Side-chain swaps in a minibinder against HyCI

The target was the hydrogenase 3 maturation endopeptidase HyCI from unclassified Candidatus Hadarchaeia.

Target sequence: MIEELTKFFKGAKRVVIVGVGSELRGDDAAGLEVVRRLKRILTSPRVMLVEGGAAPENFTTKIKRFNPTHIVFIDAADIGGEPGSVTLIAPERIVGSAFTHRLPLSFLADYLKTQINARILVIGIQPHHVDIGSEISGKVKKAIDVLADALVKILSKKECDGNG

Starting binder: MSREEVRRRLREIKENSPFAQHVFKTLEEKGLADVALAIIERLKKILERGGTEGMSPFELIEKAIEEIRAE

Folding the sequences together gives this model.
Amino acid sequence: MIEELTKFFKGAKRVVIVGVGSELRGDDAAGLEVVRRLKRILTSPRVMLVEGGAAPENFTTKIKRFNPTHIVFIDAADIGGEPGSVTLIAPERIVGSAFTHRLPLSFLADYLKTQINARILVIGIQPHHVDIGSEISGKVKKAIDVLADALVKILSKKECDGNG
Amino acid sequence: MSREEVRRRLREIKENSPFAQHVFKTLEEKGLADVALAIIERLKKILERGGTEGMSPFELIEKAIEEIRAE
């Protein structure tokens, strides 16, 4: 995970991280909670943290105005793994007729690629419970912490390396 | 929600949401017009049932897809 994220962020100058999901539906809030944690532990003028929630398309103008080199969406998704598993997904691999849980987010990422010359990554976190009123499960909560800490480590290291 | 209100809300989504426009345009361009139609028909049913006040086009399309997959 850290090696793949480090490779993705190589040369990054302006980064947007968007947390997606419903805070009312247990582990569906995982992406939103990663961003909320990042807001507490990462301060950088080159990183914009967006609590996209259930309506991430409402932030596309704000993202464009930031003029990022890199955009990351973080979402709870059925990736076929154990609860709390994390997978990195390139959005340009939109699958044809398949109805997948990630389909709306893949279209949003694809839309942004038509508007912004930026590298885009989707990070999927495997949920356990998404029922209304449920709490975030322990395995997903650990994944949130591990992912947020990895992002801080990577993004803090590169703030001073840019010549541009 | 009445039939007229459903038609109005669906038109607003199609005309005023760049995200929704992109979804349907991309499906058409990839030869997936049947998928686009299935999503539209499910959206009509969702809107008819009501309780969708304040839901974004992203939320509505996501709900439509989830309901189609559950069948």

All structures and binding effects described here were computed, not measured.

The first mutant combined binder swaps P18Y, H22F and E62L. P18 had rested on target Y111, H22 on target F107, D110 and Y111 with a hydrogen bond to D110, and E62 on target P104. Predicted binding improved, and this mutant became the incumbent, the design to beat. Y18 added hydrogen bonds to target T60 and the E57 backbone, F22 kept the packing without the hydrogen bond, and L62 still met P104. Binder S56 lost contact with target A55. Added aromatic surface and hydrogen bonding may have helped, but no swap was isolated.

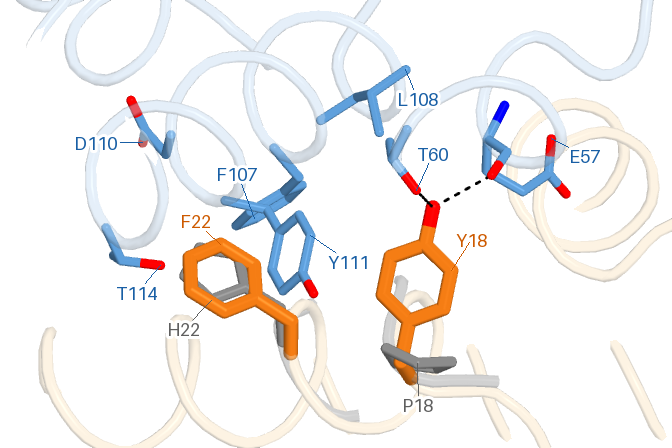
H22F and P18Y near target E57, T60, F107 and Y111, with old side chains gray, new ones orange and target residues blue. Here and below, any dashes link polar atoms that lie close in one sampled model; the discussion ignores those that don't recur across predictions.

F19G, F22L and L62V followed. Binder F19 had lain against target E57, P104, F107 and L108, F22 against F107, D110 and Y111, and L62 against P104. The mutant ranked far lower and was discarded. It had no reliable pose, plausibly because three smaller residues left the hydrophobic face underfilled.

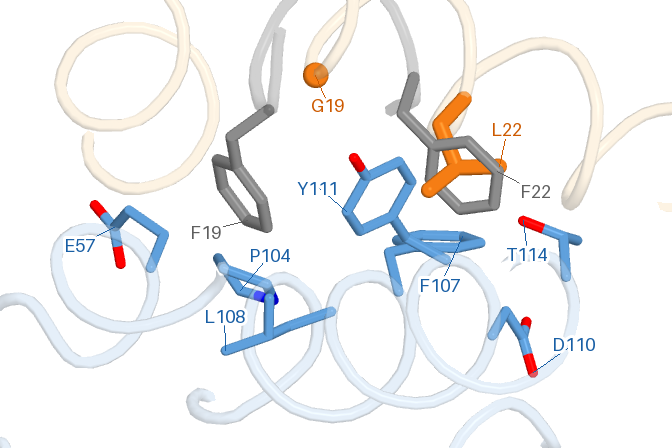
F22L and F19G near target P104, F107, L108 and Y111.

The next mutant carried F19W, T26F and P57N. Besides the F19 contacts, binder T26 had touched target F107, and binder P57 had grazed target E57. This was a much poorer predicted binder. Its placement was uncertain; the larger rings may have crowded F107, or removing proline may have disturbed the start of the binder's fourth helix.

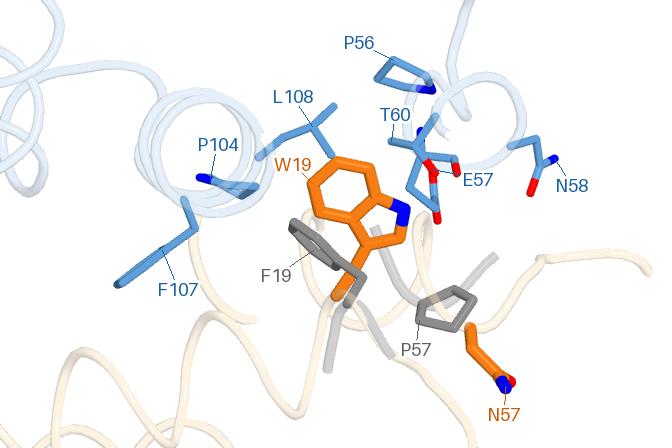
F19W and P57N, overlaid on the incumbent's pose, near target E57, P104 and F107.

S56G removed a binder loop side chain that had hydrogen-bonded to target E57. The swap was predicted to be helpful and was kept. G56 hardly reached E57, so contacts did not explain the gain. Glycine may have allowed a more comfortable turn into the fourth helix.

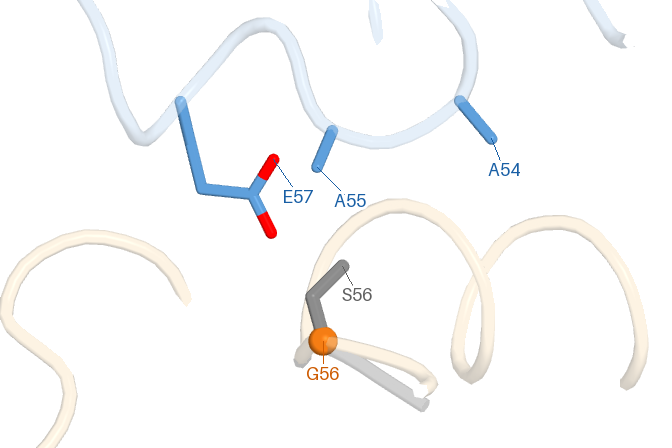
S56G near target A54, A55 and E57.

G56A added a methyl group to that glycine, which had only brushed target E57. Predicted binding was sharply reduced, and glycine stayed. No dependable pose emerged. Alanine perhaps restricted the turn as serine had, without a compensating hydrogen bond.

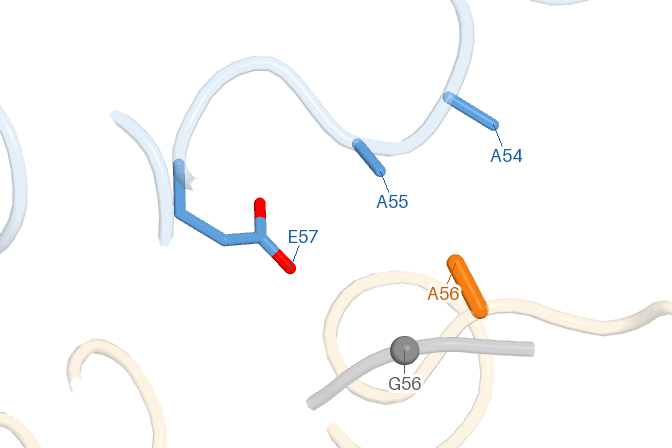
G56A near target A54, A55 and E57.

L62E restored the original glutamate where binder L62 had packed against target P104. The mutant ranked far below the incumbent. E62 still touched P104 but lay near target D75, and repulsion between the two acids may have contributed in this setting.

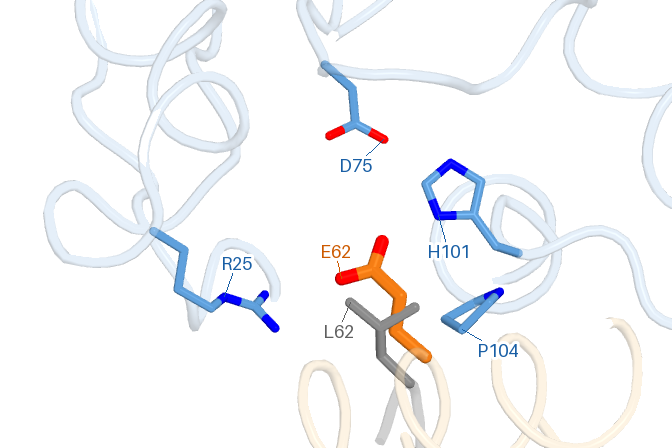
L62E near target D75 and P104.

F22M replaced the binder ring lying on target F107, D110 and Y111. It was expected to reduce affinity greatly and was dropped. The mutant could not be placed with confidence, suggesting that a flexible chain substituted poorly for a flat ring on this aromatic patch.

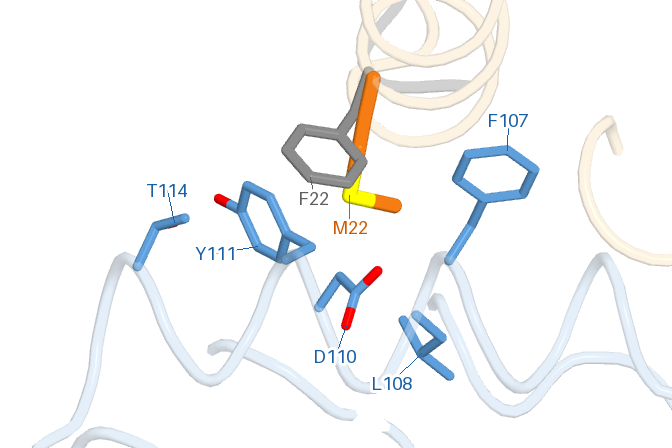
F22M, overlaid on the incumbent's pose, near target F107, D110 and Y111.

K30R, E59Y and L62E were tried together. Binder K30 had lacked a steady partner, E59 had touched target A54, and L62 target P104. The combination was predicted to be very harmful. Yet R30 formed a salt bridge with target D110, and Y59 packed on target S22 and A54 and hydrogen-bonded to D28. E62 again neighbored target D75. The new bonds evidently did not outweigh the costs, which may have come from that charge or the bulky tyrosine.

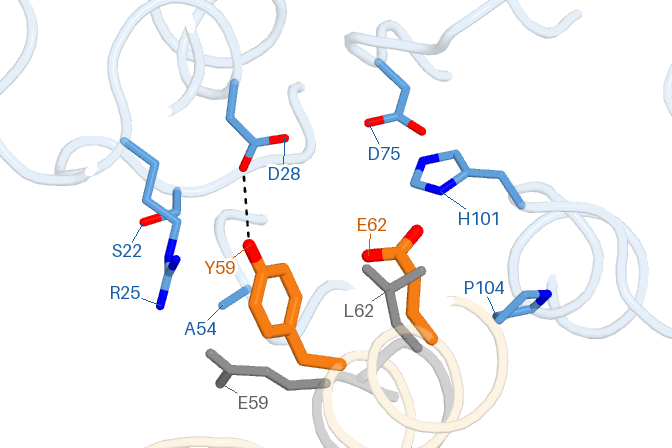
E59Y and L62E near target S22, D28, A54, D75 and P104.

I65M altered a binder residue nestled against target F99, L103 and P104. Predicted binding fell steeply, and the incumbent stood. M65 kept all three partners, but the pose shifted and binder E59 left target A54. The longer, unbranched chain may have pushed the helix out of position.

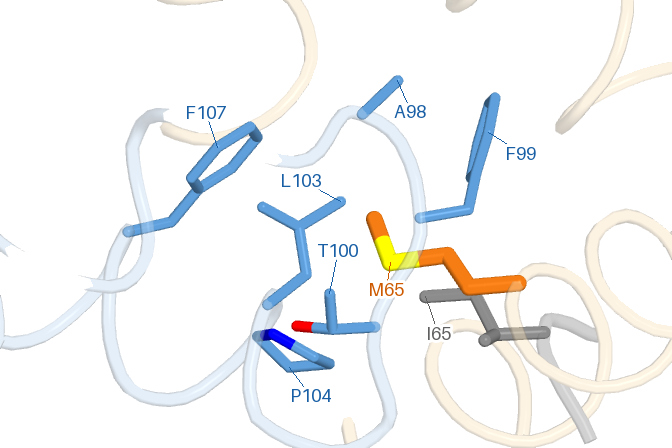
I65M near target F99, L103 and P104.

R69H exchanged a binder arginine that had packed on target F99 and T100 and hydrogen-bonded to the F99 backbone. The mutant was a far poorer predicted binder. No trustworthy pose was found; histidine probably lacked the reach to engage this target loop in the same way.

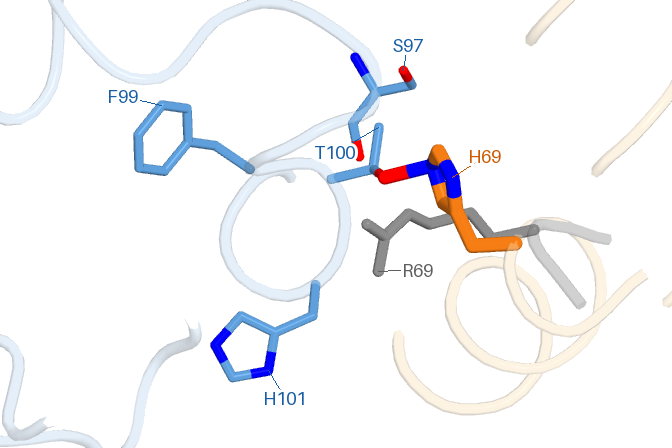
R69H near target F99 and T100.

Another mutant joined K30R, L62E and I65T. Binder K30 had no consistent contact, L62 met target P104, and I65 met target F99, L103 and P104. It ranked higher and became the incumbent. R30 formed a salt bridge with target D110 and packed against target R93 despite their like charges. E62 touched P104 and remained near target D75, while T65 kept F99 and L103 but released P104.

The other two swaps had failed alongside E59Y, so context mattered. Small, polar threonine may have made room for the glutamate or improved its surroundings, though I65T was never tested alone.

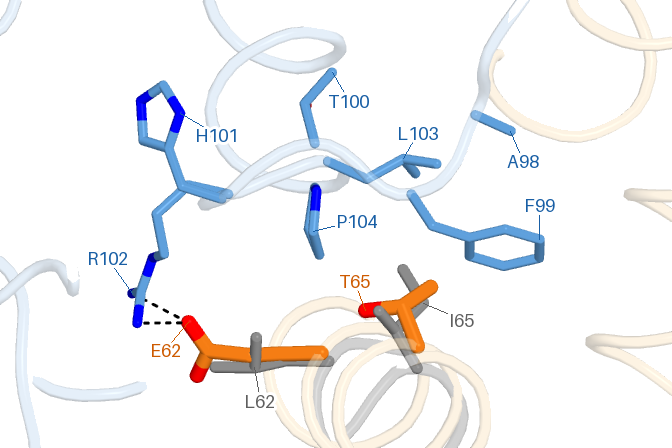
I65T and L62E near target F99, L103 and P104.

R30Y, E66Q and I68Y came next. Binder R30 had engaged target R93 and D110, E66 had skimmed target R25, and I68 had packed on target F99. Predicted binding was greatly reduced, and the swaps were rejected. None of the new residues held a steady contact, and binder E59 lost target A54. Giving up both the salt bridge and the F99 packing was a likely cause.

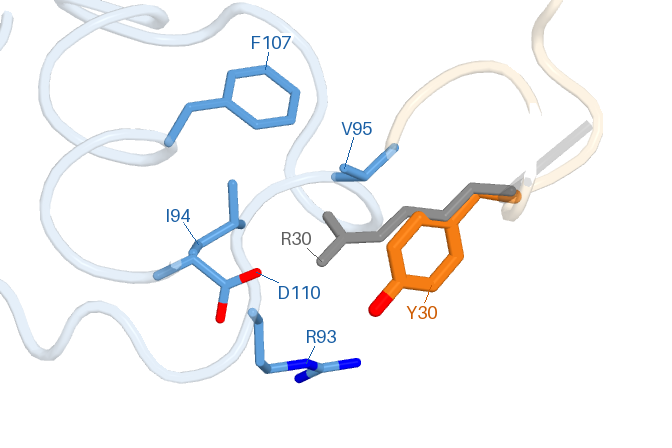
R30Y near target R93, F107 and D110.

F19H, R30K and F58V changed the binder's arginine at target D110 and two of its rings. F19 had contacted target E57, P104, F107 and L108. F58 had touched target V20, P56, E57, P104, L105 and L108, with a backbone hydrogen bond to E57. The mutant ranked much lower. Its pose was unresolved, probably because both broad hydrophobic contacts were weakened at once, though the lysine's share was unknown.

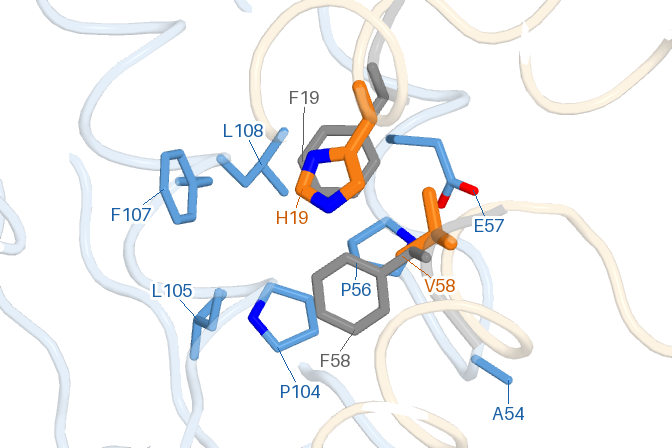
F58V and F19H, overlaid on the incumbent's pose, near target P56, E57, P104 and L108.

L27A shortened a binder side chain whose only target partner had been F107. It was expected to reduce affinity severely, and leucine was retained. With no convincing pose to inspect, the cause was uncertain: leucine may have both covered F107 and supported the binder's own fold.

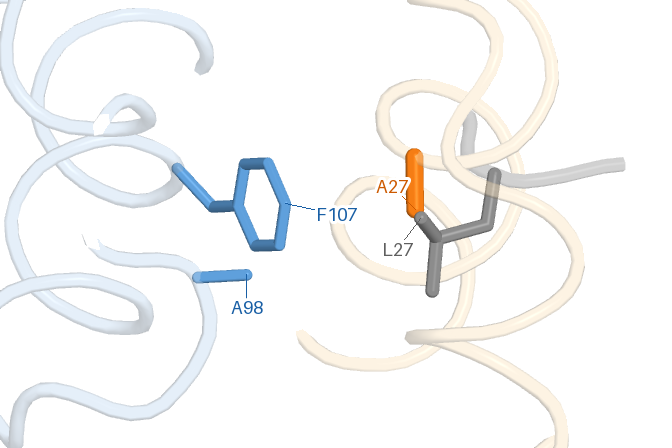
L27A near target A98 and F107.

R30E, E59D and I68V acted on binder residues that had contacted target R93 and D110, A54, and F99, respectively. Together they were predicted to be strongly harmful. The model settled on no clear pose. Reversing the charge beside D110 may have been costly, as may shortening the other two side chains.

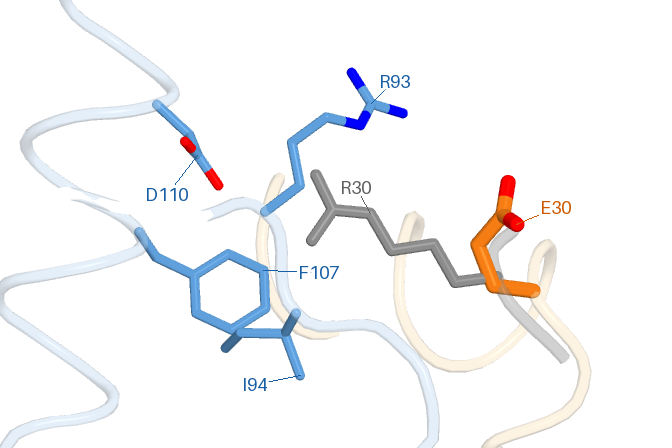
R30E, overlaid on the incumbent's pose, near target R93 and D110.

Y18N replaced the binder tyrosine that had packed on target E57, T60 and Y111 and hydrogen-bonded to T60 and the E57 backbone. The mutant ranked lower and was set aside. N18 made only glancing contact with Y111, suggesting that polarity was insufficient without tyrosine's length and ring.

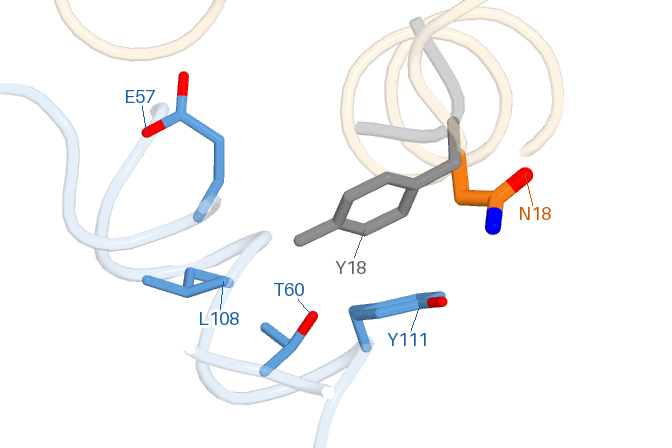
Y18N near target E57, T60 and Y111.

The best design was therefore the incumbent carrying P18Y, H22F, K30R, S56G and I65T, with position 62 back at its original glutamate. It was a far better predicted binder than the start, with a confidently modelled interface.

Final binder: MSREEVRRRLREIKENSYFAQFVFKTLEERGLADVALAIIERLKKILERGGTEGMGPFELIEKATEEIRAE

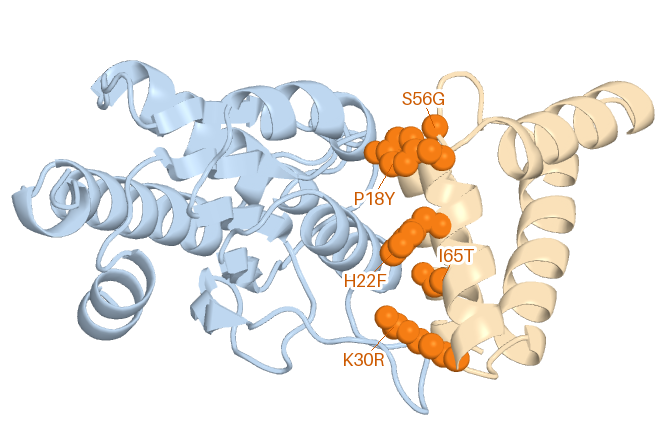
The whole final complex, with the target pale blue, the binder pale orange and side chains that differ from the start as orange spheres.

The predictions favored a broad hydrophobic face over the target's P104, F107, L108 and Y111, built around binder F19, F22 and F58, with V23, T26 and L27 enclosing F107. Single swaps supported the ring at 22 and the leucine at 27, whereas 19 and 58 changed only in groups. At the binder's edges, the predictions favored tyrosine at 18 to reach target E57 and T60, glycine in the loop at 56 and, less certainly, arginine at 30 facing target D110. Target F99 was best met by binder V35, a compact branched residue at 65, I68 and a long arginine at 69.

The predictions disfavored shrinking the hydrophobic anchors, alanine at binder position 56, methionine at 22 or 65, and histidine at 69. Glutamate at 62, near target D75, called for caution: it was harmful as a lone swap and returned successfully only together with R30 and T65.